Reading an antibody interface with a TusA family sulfurtransferase

The starting design is an antibody Fv that sits against a largely helical surface of a TusA family sulfurtransferase from Thermoproteaceae.

Target: MRRYEVDAPCPELARVLAKAMLELAEGEEAIIVSRWEYVAADLERAAGMAGLAVVERRRTGGLVEVVVRRIGRGALDDFKAISASANSQ

Starting design: VH: EVQLVESGGGLVQPGGSLRLSCAASGFTFRYSFMHWVRQAPGKGLEWVASINVYSGLRSYADSVKGRFTISADTSKNTAYLQMNSLRAEDTAVYYCAREAVKFFNFIRGLDYWGQGTLVTVSS VL: DIQMTQSPSSLSASVGDRVTITCRASQSIYDYLAWYQQKPGKAPKLLIYSASSLQSGVPSRFSGSRSGTDFTLTISSLQPEDFATYYCQQNVTYPWTFGQGTKVEIK

The predicted pose of the binder on its target:
Amino acid sequence: MRRYEVDAPCPELARVLAKAMLELAEGEEAIIVSRWEYVAADLERAAGMAGLAVVERRRTGGLVEVVVRRIGRGALDDFKAISASANSQ
Amino acid sequence: EVQLVESGGGLVQPGGSLRLSCAASGFTFRYSFMHWVRQAPGKGLEWVASINVYSGLRSYADSVKGRFTISADTSKNTAYLQMNSLRAEDTAVYYCAREAVKFFNFIRGLDYWGQGTLVTVSS
Amino acid sequence: DIQMTQSPSSLSASVGDRVTITCRASQSIYDYLAWYQQKPGKAPKLLIYSASSLQSGVPSRFSGSRSGTDFTLTISSLQPEDFATYYCQQNVTYPWTFGQGTKVEIK
């Protein structure tokens, strides 16, 4: 399983999510790890926009691990539509 | 228009159980974060629980862990709060609330709230 | 758990007054702070998110600011509809926690 690390909000978070989307095949899972719970919480909220579904979140030895799955185009389009609608308001 | 309508409140004896419902409309429920917040009569606000509806990931206040379960049914656009082993100190108005969504900002603020449903735990 | 301490617990003010309510976090919460207004018998209403960002539909007389772990809600010119109870809330980490509230009353 691929492993990614993120320890700051955007722009680092955005770059890590984009890298994961490019490297993961549809249905492939990966672990994204942060030292900081609040960064992992931002990741949980941003994942859909990056084409990733959150499968699990757990704490392991002072780290927060977020398991993500590369989602299909239909679900990604749904997330983009929701985000665009929310921002237009 | 976003609407949240709570139901299921009432009078219950200590040790009893109650299930609250939060019927949602006007937004895409399955991608939302939903929360329960309670307010005892004449007191302040207390966060109770949250759920990421899409992932099913849940979080609870320490005062309710092991007794309350938050859940969601995407086919009915409804969040639930199952409350077991109720105590007098659980007496409150229970609000459900939606977490705000912004494309580039993770607001985490609760931008829409229901009207609240009263739970009274009394002998 | 992060404690949020609001000050004052209550205040009396006249229409047109500048009102300031403060909230202190027991540890760093960055800008992950919201302000809510609640009128009797009603659900809370989101005023400010991310410490200083004004929620849509909220009058511009409301503003929020941060200095370290100290947060301030300011009403530049109090209006009759602003008599309510105000709550801060940290949302950086679970459990989310509210301040105890500040009741703003007519002088």

Numbering runs sequentially along each chain rather than by an antibody scheme. Binder residues are labelled VH or VL. All structures are computed, as is every verdict on whether a change helps, hurts or preserves binding.

VH CDR-H1 lies against target D78, F79 and I82, while CDR-H2 reaches target E44 and the strand from A53 to R57. In CDR-H3, VH E99 and R108 form salt bridges with target R45 and D42, respectively. VL Y30, Y32 and V92 gather around target Y38. Each round is compared with the working design, the best so far.

Round 1 makes VH L57H + F104Y and ranks far worse. VH L57 had packed against target E56, and VH F104 grazed target N87. Both replacements are more polar, but the variant has no reliable pose to show which one matters.

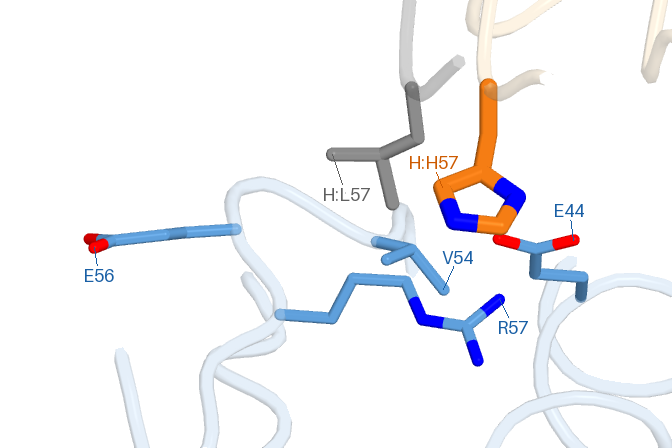
VH L57H near target V54, E56 and R57, with the old side chain gray, the new one orange and target residues blue. Each close-up shows one of several predicted models, with close polar atoms joined by dashes; the text follows the consensus of the predictions, so the two can differ.

Round 2, VH Y31V + S55L, comes out far behind in the prediction. Valine cannot make the hydrogen bond from VH Y31 to target D78, and leucine may crowd the spot where VH S55 met target V54. The model cannot place this variant with confidence, so both explanations are tentative.

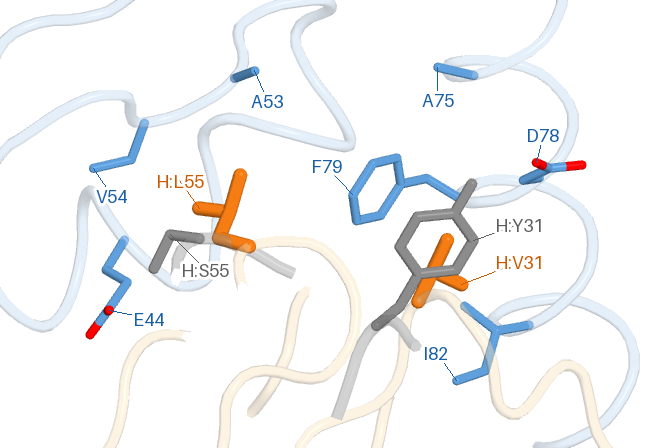
VH Y31V + S55L with target V54, D78, F79 and I82.

In round 3, VH E99Q + VL Y32H ranks far worse, with no dependable pose. Glutamine removes the charge that paired with target R45. Histidine is shorter than the tyrosine that packed on target Y38 and hydrogen-bonded to D42. Either change could undermine the fit.

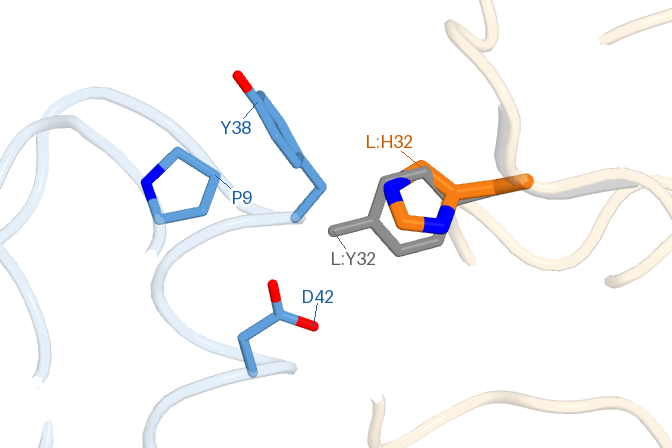
VL Y32H, laid onto the earlier design's pose, beside target P9, Y38 and D42.

Round 4 brings VH Y31A + F104L, which ranks better and becomes the working design. VH A31 gives up the hydrogen bond to target D78 yet still packs on D78, F79 and I82, and VH T28 and R30 now pack on D78 too. VH L104 has no steady contact, while VH F106 gains target L13 and loses R45. A smaller residue at VH 31 may let the loop settle closer, although either substitution could account for the gain.

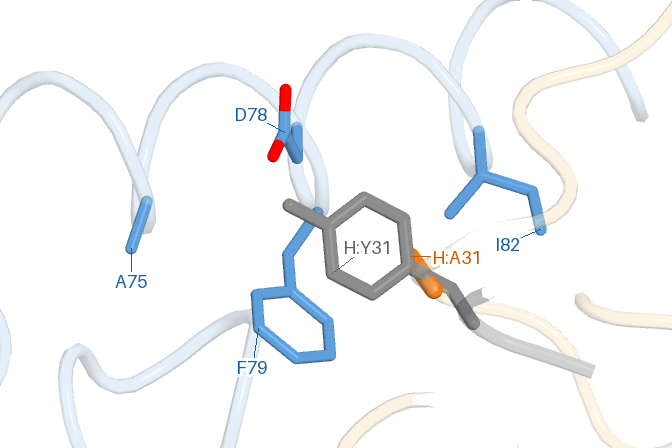
VH Y31A beside target D78, F79 and I82.

With VH S32M + S59F, round 5 ranks far worse. VH M32 finds no lasting partner, and VH F59 trades serine's hydrogen bond with target R57 for packing on E44. The pose shifts, and VH T28 and A31 lose target D78. The added bulk may be displacing the binder.

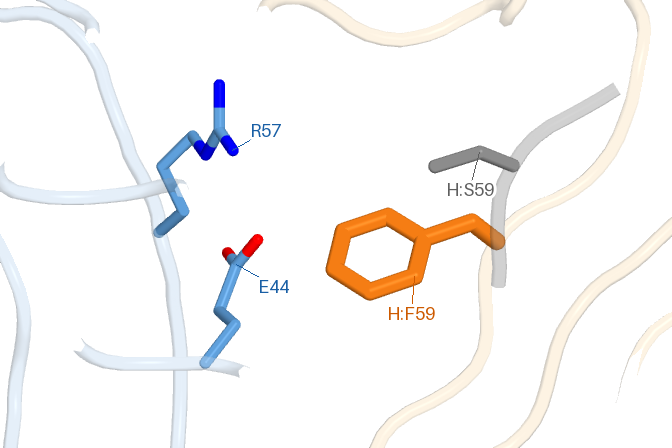
VH S59F with target E44 and R57.

Round 6 tries VH A31Y + N52W and falls far behind in the prediction. Tyrosine returns to VH 31, while a large indole replaces the asparagine that hydrogen-bonded to target E44. Crowding is plausible, but no trustworthy pose emerges to confirm it.

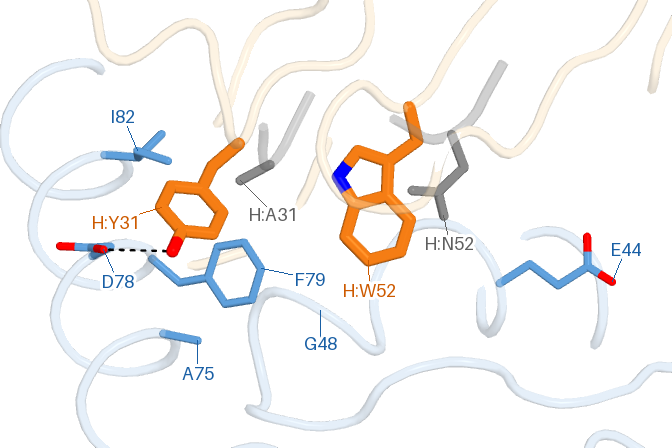
VH A31Y + N52W with target E44, D78, F79 and I82.

Round 7, VH F33Y + F103I, ranks far worse and leaves the pose unresolved. VH F33 had packed on target E44 and R45, where an extra hydroxyl may not fit. VH F103 had rested on target M49, and branched isoleucine lacks the flat ring that suits a methionine partner.

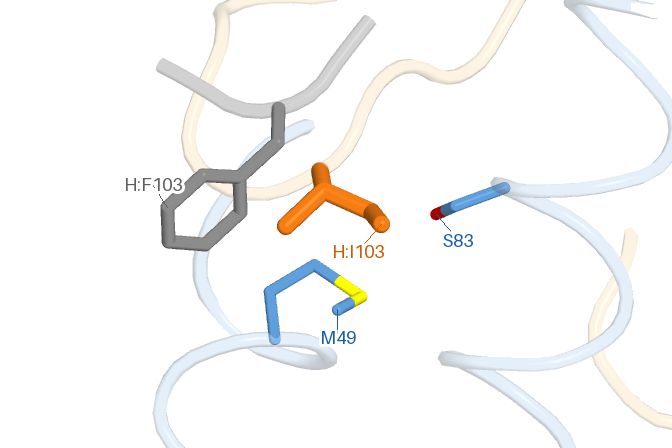
VH F103I near target M49 and S83.

For round 8, VH F33I + VL Y32R comes out far behind, with an uncertain placement. Arginine might seem a natural partner for target D42, but VH R108 already pairs with it. The substitutions also remove two rings, one against target E44 and R45 and the other against Y38.

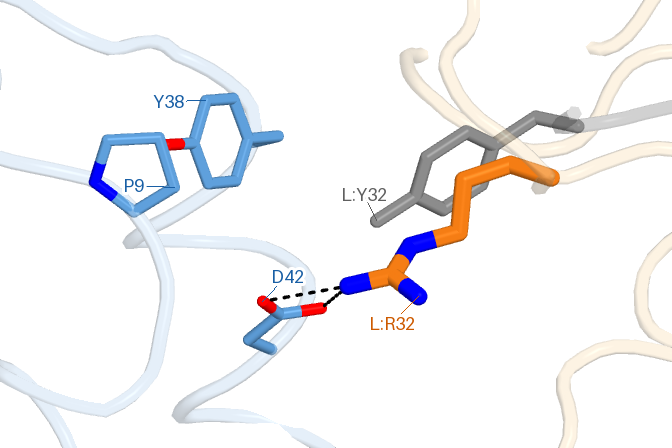
VL Y32R near target P9, Y38 and D42.

Round 9 combines VH S55M + VL Y32H and ranks far worse, without a credible pose. Methionine, like leucine earlier, needs more room beside target V54 than serine does. Histidine again replaces the tyrosine serving target Y38 and D42, so the two effects cannot be separated.

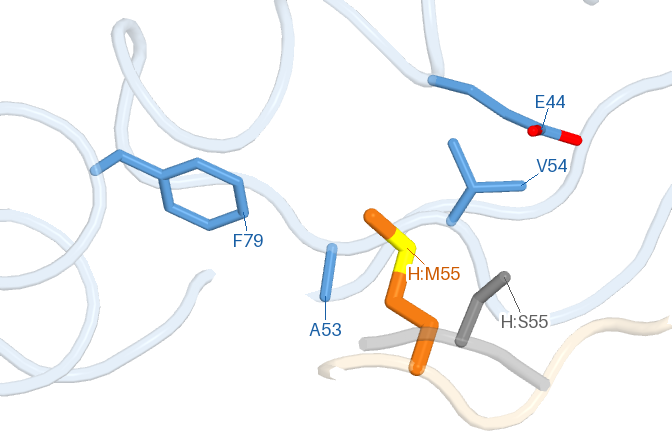
VH S55M with target E44, A53, V54 and F79.

In round 10, VH F106P + VL Y94D comes out ahead in the prediction, and both substitutions are carried forward. VH F106 had packed on target C10, L13, D42 and A46; proline touches D42 and R45, and VH L104 gains target A50. VL Y94 had hydrogen-bonded to target R45, whereas aspartate makes no steady contact. Proline may stiffen CDR-H3 in a useful shape, and aspartate may complement the nearby positive charge, but the contacts alone do not explain the gain.

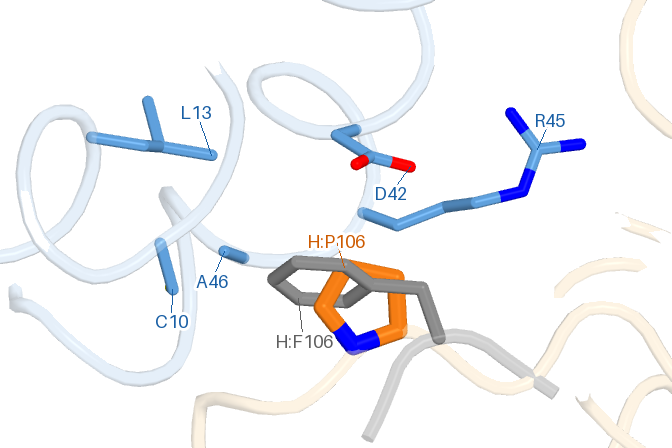
VH F106P with target C10, L13, D42, R45 and A46.

Round 11, VH R30I + VL Y32W, ranks far worse and cannot be placed reliably. Isoleucine cannot keep the salt bridge from VH R30 to target D78. Tryptophan remains aromatic but lacks the hydroxyl that tyrosine can offer target D42.

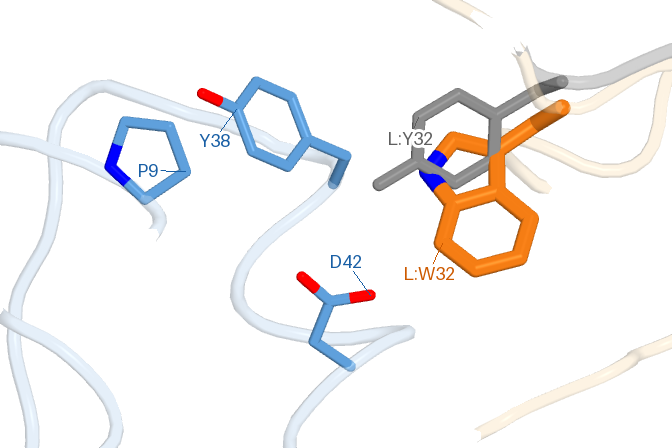
VL Y32W beside target P9, Y38 and D42.

With VH A31Y + N52S, round 12 lands far behind in the prediction. VH Y31 regains its hydrogen bond to target D78 but loses alanine's packing on F79. VH S52, like the asparagine before it, only brushes target E44. The pose moves, separating VH T28 from target D78 and VH R108 from target A41. Restoring a hydrogen bond need not help if the surrounding fit suffers.

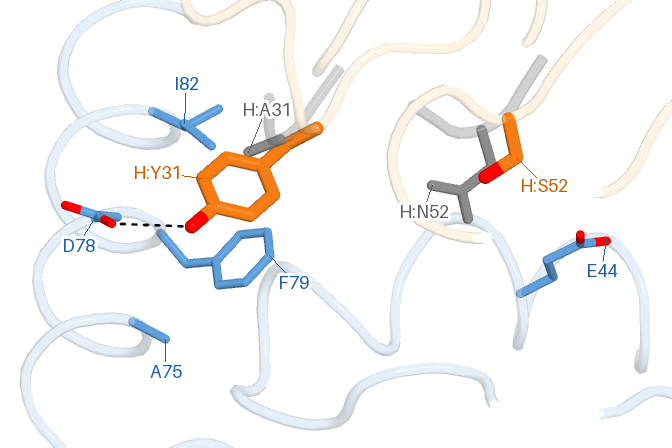
VH A31Y + N52S with target E44, D78, F79 and I82.

Round 13 makes VH R108L + D111T, which ranks far worse and yields no convincing pose. VH R108 had bridged to target D42, hydrogen-bonded to the backbone of Y38 and packed on A41 and R45. Leucine can make neither polar interaction, a likely cost. VH D111 had no steady target contact, though it might support the loop.

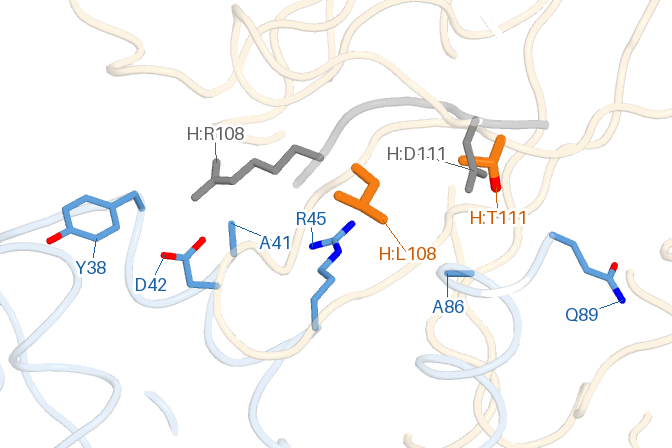
VH R108L + D111T with target Y38, A41, D42 and R45.

In round 14, VH N52R + Y112F ranks worse. VH R52 forms a salt bridge with target E44 but brings its charge close to target R45 and R57. VH F33 also loses target E44, and VH S55 loses target V54. VH 112 has no steady contact before or after. Repulsion and lost packing may outweigh the new bridge.

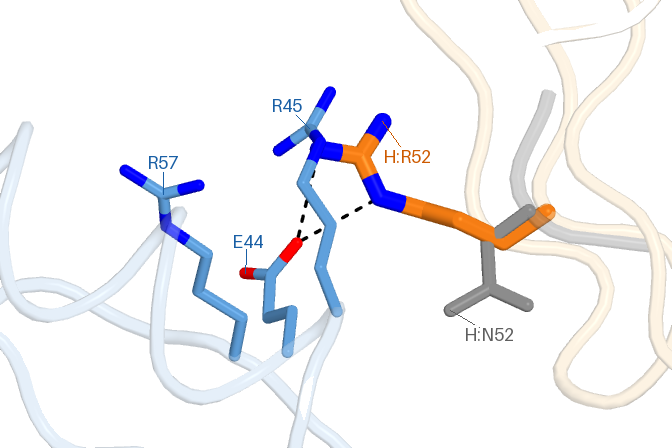
VH N52R among target E44, R45 and R57.

Round 15, VH Y54W + F103W, ranks about the same, so the working design stays. VH W54 keeps target A53 and F79 and adds A75. VH W103 keeps target M49, adds K80 and makes a backbone hydrogen bond with S83, while VH Y112 bonds to target Q89. The larger rings appear tolerated, but the extra contacts bring no predicted advantage.

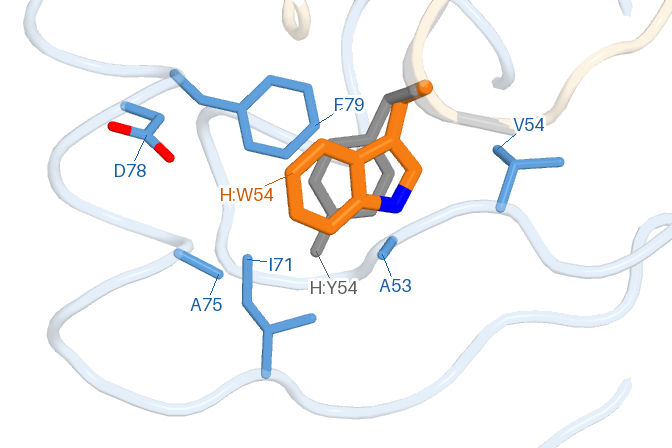
VH Y54W with target A53, A75 and F79.

Round 16 introduces VH A31L + F103Y and comes out behind. Leucine adds contact with target I82, but VH T28 and R30 stop packing on target D78. VH Y103 only skims target M49, which phenylalanine had packed against. Bulk at VH 31 and a hydroxyl at VH 103 could each loosen the fit.

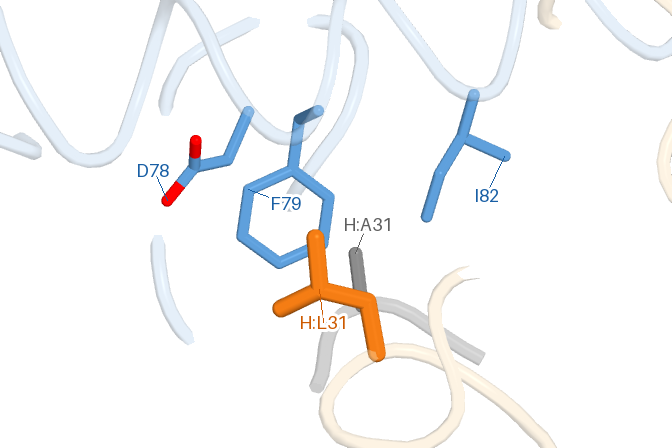
VH A31L beside target D78, F79 and I82.

Round 17, VH Y54L + K102S, ranks worse. VH L54 holds target F79 but loses A53, suggesting that a ring spans this patch better. VH S102 makes only glancing contact with target M49, where lysine had no steady partner, and VH R30 stops packing on target D78.

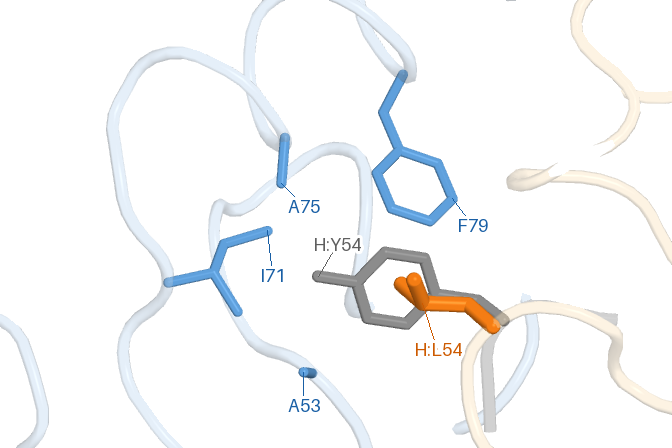
VH Y54L with target A53 and F79.

In round 18, VH G26Q + VL Y30I comes out about level and is not kept. VH 26 stays at the fringe of target S85, and VL I30 packs on target Y38 as tyrosine did. That contact seems not to require a ring.

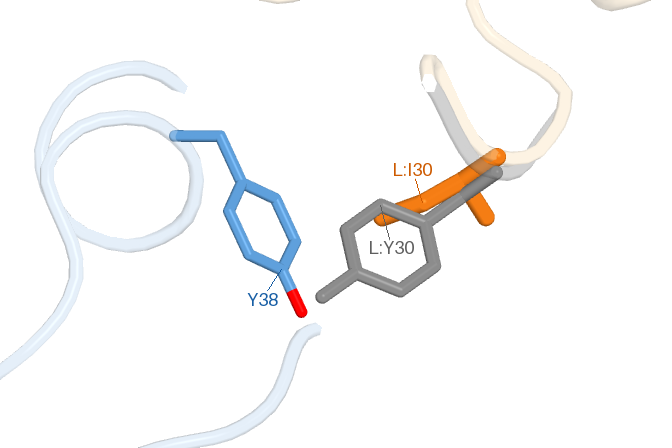
VL Y30I beside target Y38.

The best design overall is the one from round 10, carrying VH Y31A + F104L + F106P + VL Y94D. It ranks far better than the start, and its predicted interface is confident.

Final design: VH: EVQLVESGGGLVQPGGSLRLSCAASGFTFRASFMHWVRQAPGKGLEWVASINVYSGLRSYADSVKGRFTISADTSKNTAYLQMNSLRAEDTAVYYCAREAVKFLNPIRGLDYWGQGTLVTVSS VL: DIQMTQSPSSLSASVGDRVTITCRASQSIYDYLAWYQQKPGKAPKLLIYSASSLQSGVPSRFSGSRSGTDFTLTISSLQPEDFATYYCQQNVTDPWTFGQGTKVEIK

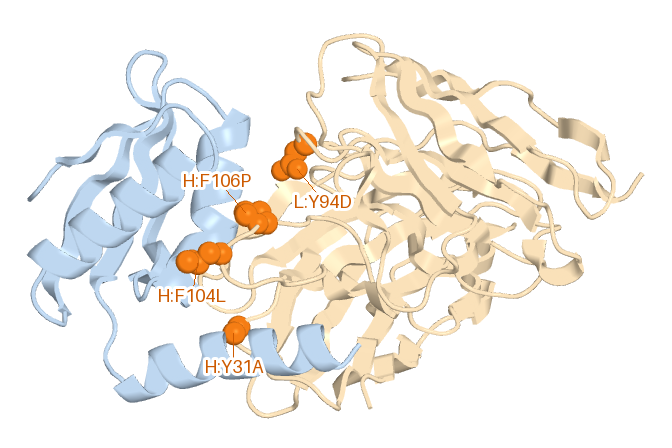
The whole final complex, with the target pale blue, the binder pale orange and side chains that differ from the start as orange spheres.

Since every round changes two residues, the preferences at single positions are inferences. The predictions favor a binder that keeps three charge pairs: VH R30 with target D78, VH E99 with target R45, and VH R108 with target D42. Around them, they favor tyrosine at VL 32 for target Y38 and D42, and phenylalanine at VH 33 for target E44 and R45. The nonpolar patches suit an aromatic at VH 54 against target A53 and F79, and phenylalanine or tryptophan at VH 103 against target M49. VL 30 appears to accept either tyrosine or isoleucine.

Elsewhere the predictions favor compact residues: alanine at VH 31, serine at VH 55 and proline at VH 106, accompanied by leucine at VH 104 and aspartate at VL 94. They argue against added bulk at VH 31, 52, 55 or 59, against a positive charge near target R45 and R57 at VH 52, and against gaining one contact at the expense of the packing around it.